Design review of a minibinder against a group 1 truncated hemoglobin

The target is a group 1 truncated hemoglobin from Halobacteria.

Target sequence: MASQSIFERIGGRDAVDAVVSDFYDRVLDDPVLEPYFEATDMDQLRSHQAQFISAVAGGPVDYDGDDMQTAHEGMGITEDAFANVATHLEAALRENGVPDDDVEAILTEVAAMEDDIVEA

Starting binder sequence: MNKEQAGLQILVAKATYILYEILDRRRLREFKKETDSEEEYEEFKKEFKERMKNAKYAMLSQIKWILSQL

Folding the sequences together gives this model.
């Protein structure tokens, strides 16, 4: 139990892919969050999820666009929507065996975005 | 798609990148513990940086797609 390495518990790339898939499933199944996806082409959303997985697996990513990471400015999601996303992320991480210190680091980085994304 | 819908989807894309970066950085830390070779570590670290660059590009590609729906 306590002798398992972090790498063995996470399972490398396959376990990371499982966490991401679990996270997306939880988000898409949440009735609070569902309206945020009503106008979305779900095949395209899943294609972008697959692109993340391919990129981390070492596949080439063909991107020549802007470096702008300010796209979140003025988007105005509610505090409840943000909290639900964070809760689903935590659940996906913990249920797939991610160690507590990594869970906390990930949630801390995500929480730092709240002031930029959630606007009055 | 409206601005609030785009915002939530951008949050999800950024959270996914953060998740990959932190978990893959753990792989780099574990490799450092297992190797005695500075050369092998530096090679693994270069590969890690390349994977993170690709993950960032995947995030930005998704954000660009989301914004194109506004």
């Amino acid at each position: 139990m306590a002798s398992q390495s972090i790498f063995e518990r996470i399972g490398g790339r396959d376990a990371v892919d499982a966490v991401v898939s679990d996270f997306y499933d939880r988000v898409l199944d949440d009735p609070v969050l569902e309206p945020y996806f009503e106008a979305t082409d779900m095949d395209q959303l899943r294609s972008h999820q697959a692109q993340f997985i391919s990129a981390v697996a070492g596949g080439p990513v063909d991107y020549d666009g802007d470096d702008m990471q300010t796209a979140h400015e003025g988007m105005g999601i509610t505090e409840d929507a943000f909290a639900n996303v964070a809760t689903h992320l935590e659940a996906a991480l913990r249920e797939n065996g991610v160690p507590d210190d990594d869970v906390e680091a990930i949630l801390t980085e995500v929480a730092a975005m709240e002031d930029d994304i959630v606007e009055a | 798609m409206n601005k609030e819908q785009a915002g939530l989807q951008i949050l999800v894309a950024k959270a996914t990148y953060i998740l990959y970066e932190i978990l893959d950085r753990r792989r780099l830390r574990e490799f450092k513990k297992e190797t005695d070779s500075e050369e092998e570590y530096e090679e693994f670290k270069k590969e890690f940086k390349e994977r993170m660059k690709n993950a960032k590009y995947a995030m930005l590609s998704q954000i660009k797609w989301i914004l194109s729906q506004l």

All structures and outcomes here are computed predictions, untested by experiment.

The first variant is V12I/D24M/N54Q. Binder V12 rests against target F23 and Y24, N54 meets target A55 and V61, and D24 has no stable partner. Predicted binding is stronger than that of the starting design. I12 adds target F37 and M24 reaches target F7, while Q54 makes only glancing contact. The added hydrophobic packing probably outweighs that loosening, and all three mutations carry forward.

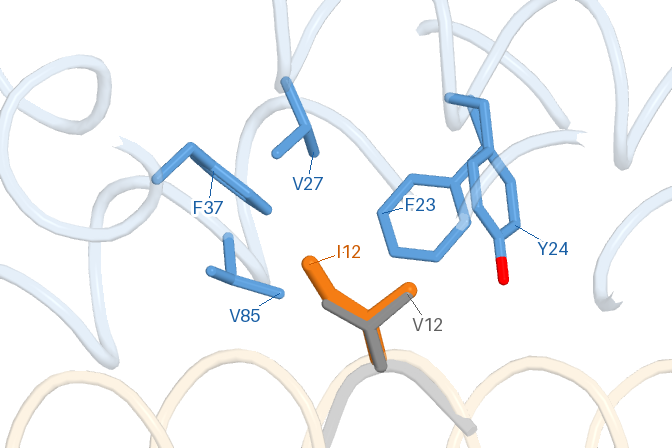
V12I near target F23, Y24 and F37, with the old side chain gray, the new one orange and target residues blue. These views use one predicted model apiece and draw its polar contacts as dashes; some don't hold up in repeat predictions, and the text doesn't count them.

In F31N/Q62G/W65F, binder F31 starts against target I6 and I10, Q62 hydrogen-bonds to target Y24, and W65 covers target Q44, L45 and H48. Modelled association deteriorates relative to the best design so far. N31 and G62 scarcely reach the target, and F65 keeps only target Q44, suggesting that the smaller side chains leave useful surface uncovered.

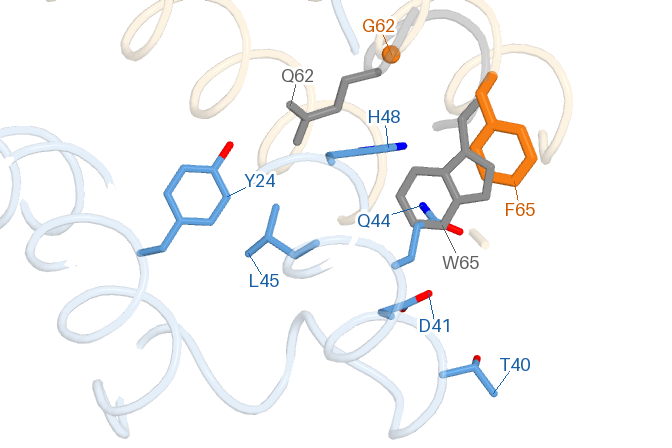
W65F and Q62G near target Y24, Q44, L45 and H48.

E4K/F48L/Q54N changes loosely engaged positions: binder E4 and Q54 only graze the target, and F48 has no lasting contact. Given these mutations, the binder is expected to bind better. K4 meets target G76, L48 meets target F7, and the restored N54 hydrogen-bonds to the backbone of target V61. The shorter amide seems to fit this loop, though any of the three may contribute. All are kept.

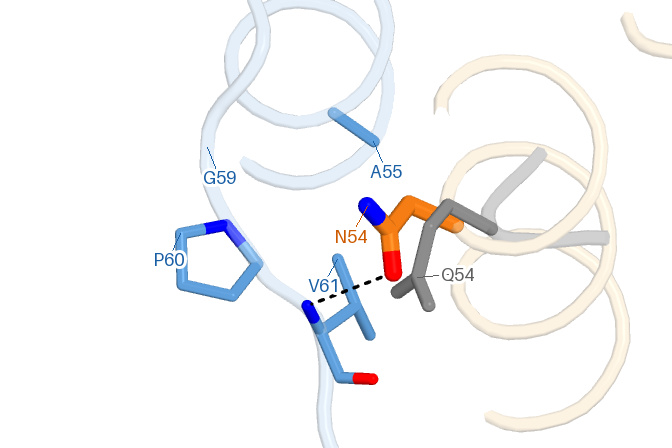
Q54N beside target A55, G59, P60 and V61.

I10V/I22T/Y57P alters binder I10, on target A71 and H72; I22, on target A105, I106 and E109; and Y57, on target V61 and Y63. Computed binding is weaker than that of the best design so far. V10 loses target A71, T22 loses target E109, and P57 hardly touches its partners. Reduced packing is a likely cause, and proline may also distort the second helix.

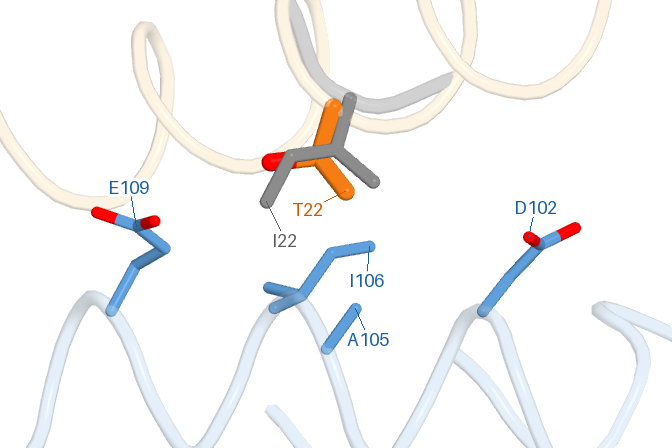
I22T near target A105, I106 and E109.

In K4Y/Q5T/L8F, binder K4 starts on target G76, and Q5 hydrogen-bonds to the backbone of target P35. Binder L8 occupies a pocket of target L33, Y36, F37, I77 and V85. Predicted association deteriorates sharply. Y4 keeps its contact, T5 bonds to the backbone of target Y36 instead, and F8 trades target I77 for A81. Binder I10 loses its packing, so the bulky ring may be nudging the helix.

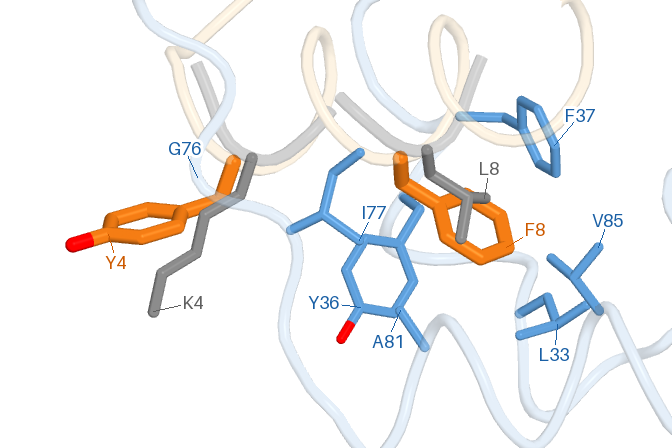
L8F and K4Y among target Y36, F37, G76, I77 and A81.

L8M/K14E/R26E changes the pocket leucine and two basic residues. Binder K14 hydrogen-bonds to target Q69 and H72, and R26 forms salt bridges with target D101 and D102. The variant is expected to bind worse. M8 retains most pocket contacts and E14 still finds hydrogen bonds, but E26 sits beside target D102, plausibly turning attraction into repulsion.

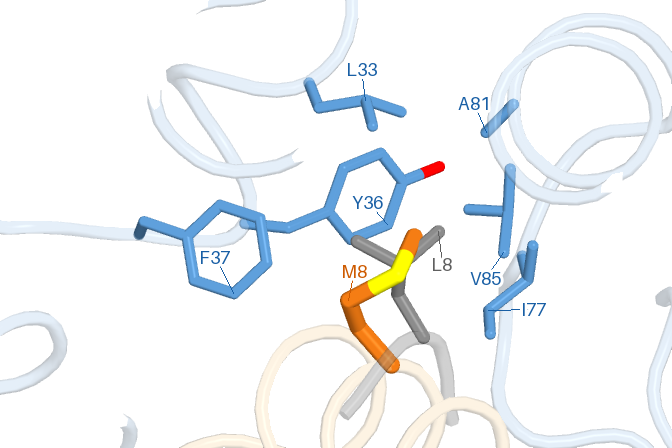
L8M among target Y36, F37, I77, A81 and V85.

Q5E/L8I/I18V/L23V revisits binder Q5 and L8 along with I18, on target I106, E109 and V110, and L23, on target D102 and I106. Modelled binding is far weaker than that of the best design so far. E5 bonds to the backbone of target A39 rather than P35, I8 misses target L33 and V85, and both valines lose contact. These beta-branched replacements probably lack the necessary reach.

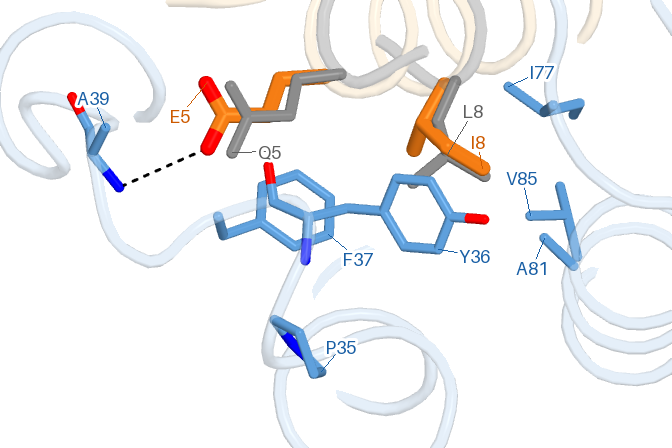
L8I and Q5E near target P35, Y36, F37, A39 and V85.

In M1G/G7I/Q9N/F44L, binder M1 and G7 initially just brush the target, and F44 touches target F7. Binder Q9 hydrogen-bonds to target T40 and the Y36 backbone. Computed association worsens greatly. G1 has no stable contact, and although I7 and L44 add packing, N9 loses both hydrogen bonds. The shortened amide may be costly, as may new bulk at position 7.

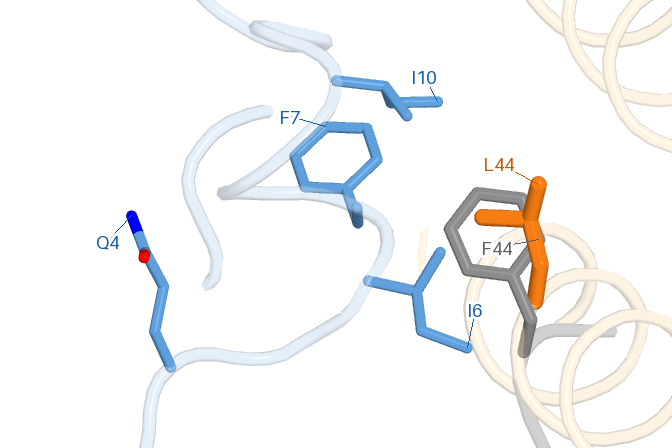
F44L near target I6, F7 and I10.

K3I/Q5N/T16V changes binder K3, on target M75; Q5, on target P35 and Y36; and T16, on target V20 and F52. The binder is predicted to bind worse. I3 keeps its partner and V16 adds target V56, while N5 moves its hydrogen bond to target T40. Binder L8 loses target V85, hinting that the start of the helix sits less well.

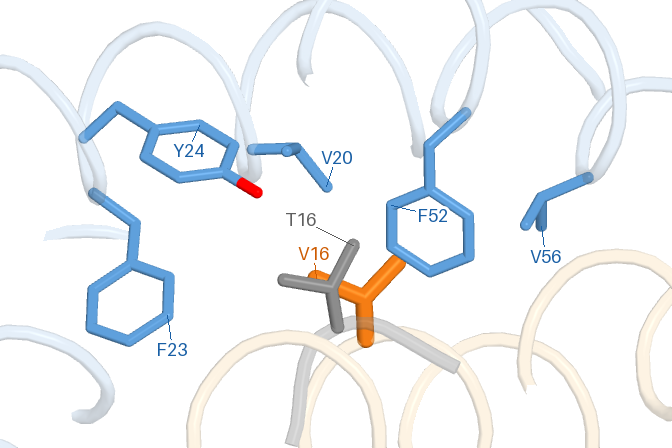
T16V near target V20, F52 and V56.

L8E/I10H/M24N/A55R replaces the pocket leucine together with binder I10, M24 and A55, which touch target H72, F7 and F52 respectively. Predicted binding is far weaker than that of the best design so far. No reliable bound arrangement emerges, so the new contacts are unknown. Burying a charge in the hydrophobic pocket is one plausible cause.

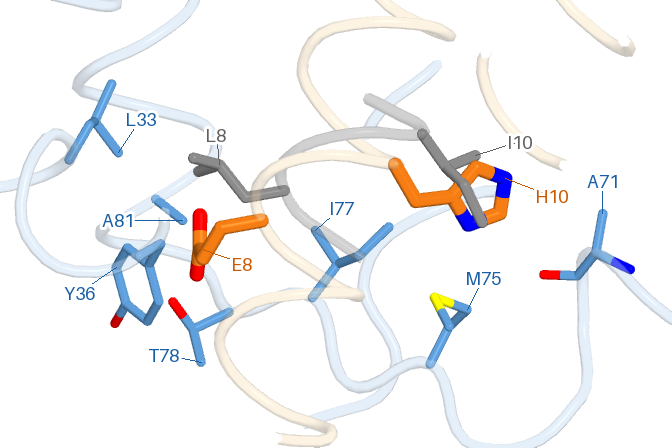
L8E and I10H with target L33, Y36, A71 and I77.

In L8D/A15Y/R51Y, the pocket leucine changes alongside binder A15, which faces target F23, and R51, which pairs with target E8 and bonds to the V56 backbone. Modelled association deteriorates severely. The binder cannot be placed with confidence, so contacts offer no explanation. Aspartate probably suits the pocket poorly, and tyrosine may not fit where alanine does.

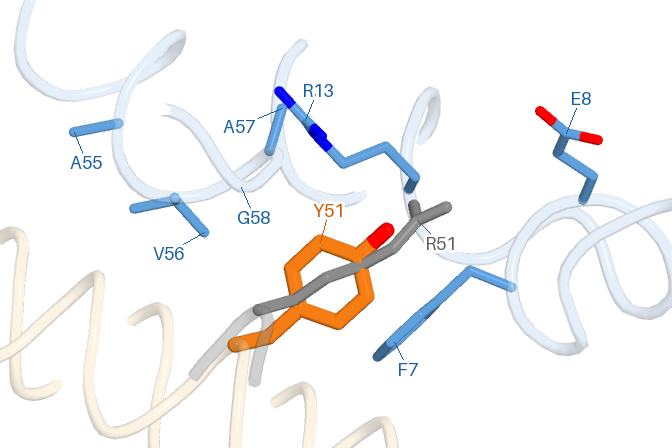
R51Y with target F7, E8, V56 and G58.

Q9L/R26E/N54Q involves binder Q9, bonded to target Y36 and T40; R26, paired with target D101 and D102; and N54, bonded to target V61. The variant is expected to bind far worse. L9 packs against target F37 and L45 without hydrogen bonds, E26 faces a like charge, and Q54 only skims its loop. Losing polar anchors at separate sites likely compounds the damage.

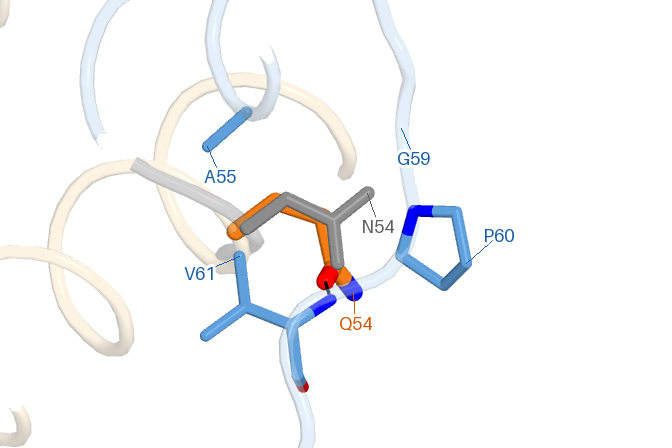
N54Q beside target A55, G59, P60 and V61.

L8S/K14P/R51P changes the pocket leucine, binder K14 at target Q69 and H72, and binder R51 at target E8 and V56. Computed binding is much weaker than that of the best design so far. The binder shifts position, S8 bonds to target T40 while leaving much of the pocket, and neither proline keeps the earlier polar contacts. The prolines probably disturb both helices too.

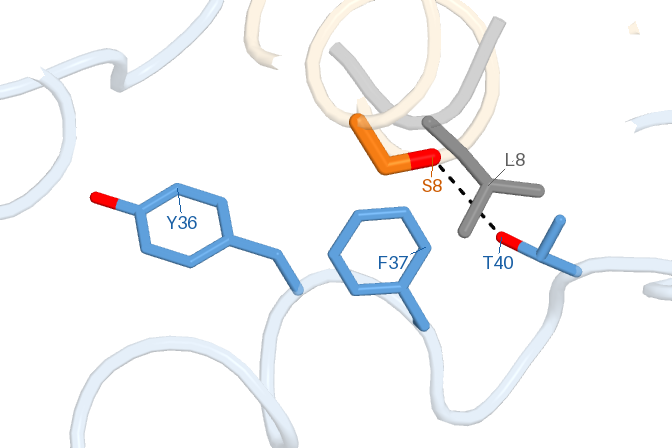
L8S near target Y36, F37 and T40, with the old binder overlaid on the new pose.

In K4S/G7A/I22Y, binder K4 starts on target G76, G7 grazes target M75, and I22 lies along target A105, I106 and E109. Predicted association declines. S4 and Y22 gain hydrogen bonds to target G76 and E109 respectively, and A7 adds packing. However, binder L23 loses target D102 and I106, so the tyrosine may displace its neighbour.

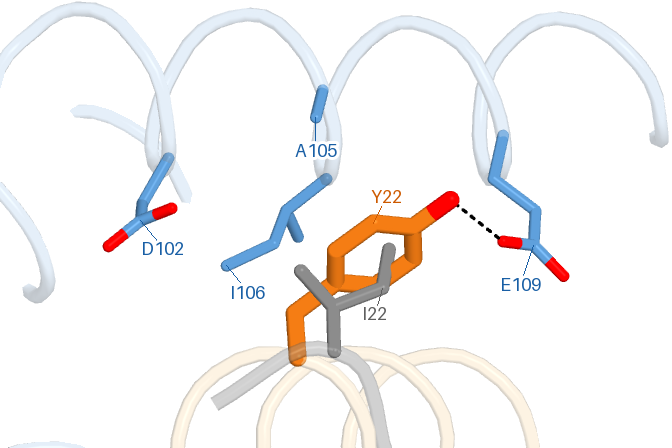
I22Y near target D102, A105, I106 and E109.

Q5Y/I22L/M24F/R27F revisits binder Q5 and I22, along with M24, on target F7, and R27, bonded to the backbone of target G11. The binder is expected to bind worse. The new rings broaden their contacts and L22 reaches target L93, yet binder Q9 loses target Y36 and F37, and L8 loses target V85. Extra packing apparently cannot repay the disturbance there.

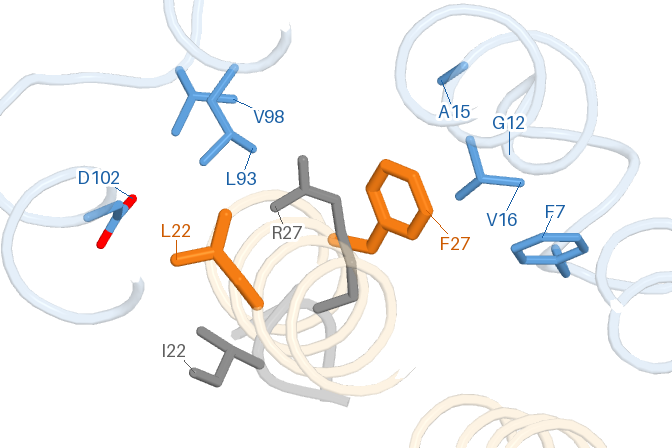
R27F and I22L near target F7, V16, L93 and D102.

In T16N/Y20L/F44Q/S61N, binder T16 starts on target V20 and F52, Y20 on target V16, F52 and V56, and F44 on target F7. Binder S61 is hardly engaged. Modelled binding is stronger than that of the best design so far. N16 keeps its partners and L20 retains only target V56, while Q44 and N61 hydrogen-bond to the backbones of target I6 and D62 respectively. Those bonds may explain the gain, although no mutation is tested alone. All four carry forward.

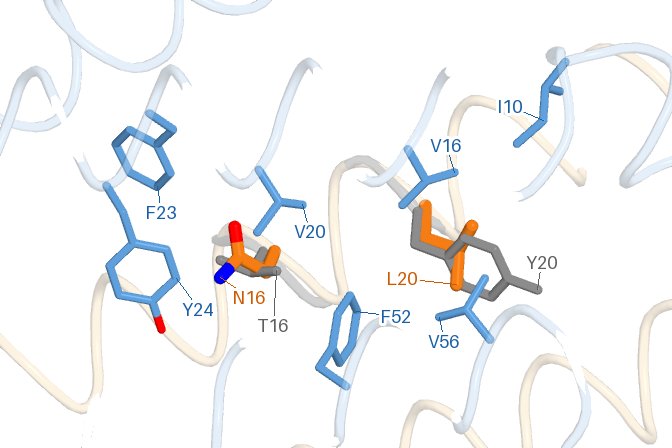
T16N and Y20L near target V16, V20, F52 and V56.

R27E/Q44D/L48M/Q62W changes binder R27, now paired with target D102; Q44 and Q62, bonded to target I6 and Y24 respectively; and L48, which now only brushes target I6. Computed association deteriorates greatly. The salt bridge and both hydrogen bonds disappear, and M48 has no stable partner. W62 spreads over target L45, H48, Q49 and F52, which seemingly does not compensate.

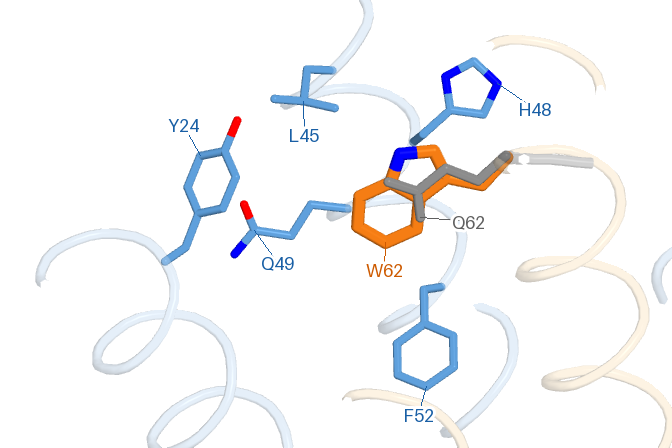
Q62W near target Y24, L45, H48, Q49 and F52.

The best design overall is E4K/V12I/T16N/Y20L/D24M/F44Q/F48L/S61N relative to the start. It is predicted to bind far better than the starting binder, with a confidently modelled interface.

Final binder sequence: MNKKQAGLQILIAKANYILLEILMRRRLREFKKETDSEEEYEEQKKELKERMKNAKYAMLNQIKWILSQL

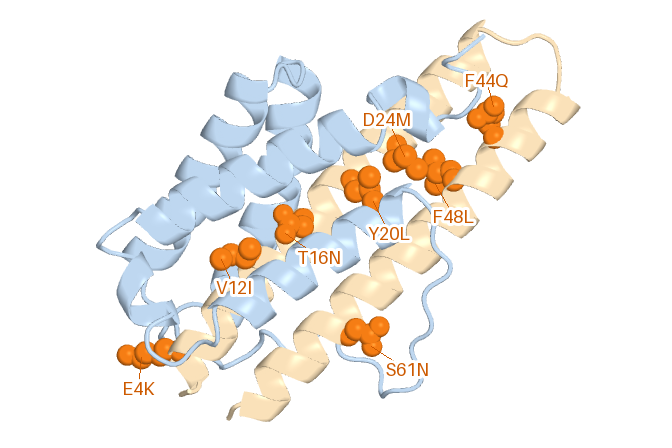
The final complex, with the target pale blue, the binder pale orange and side chains that differ from the start as orange spheres.

Because mutations always come in groups, the preferences at single positions are inferences. The predictions favor a hydrophobic face on the binder's first helix: leucine at 8 in the pocket around target Y36, F37, I77 and V85, isoleucine at 12 against target F23 and Y24, and methionine at 24 by target F7. Binder I18, I22 and L23 extend this face along target D102 to V110. Every variant replacing binder L8 is predicted to bind worse, with the methionine variant losing least.

Around that face, the predictions favor polar side chains of suitable length and charge. These are glutamines at 5 and 9 for the target backbone at P35 and Y36, lysine at 14 near target H72, and arginines at 26 and 27 beside target D102. On the second helix, they favor glutamines at 44 and 62 for target I6 and Y24, and asparagines at 54 and 61 for target V61 and D62. They disfavor polar residues at 8, acids near target D102, prolines within the helices, and aromatic bulk that adds contact at the expense of existing packing and hydrogen bonds.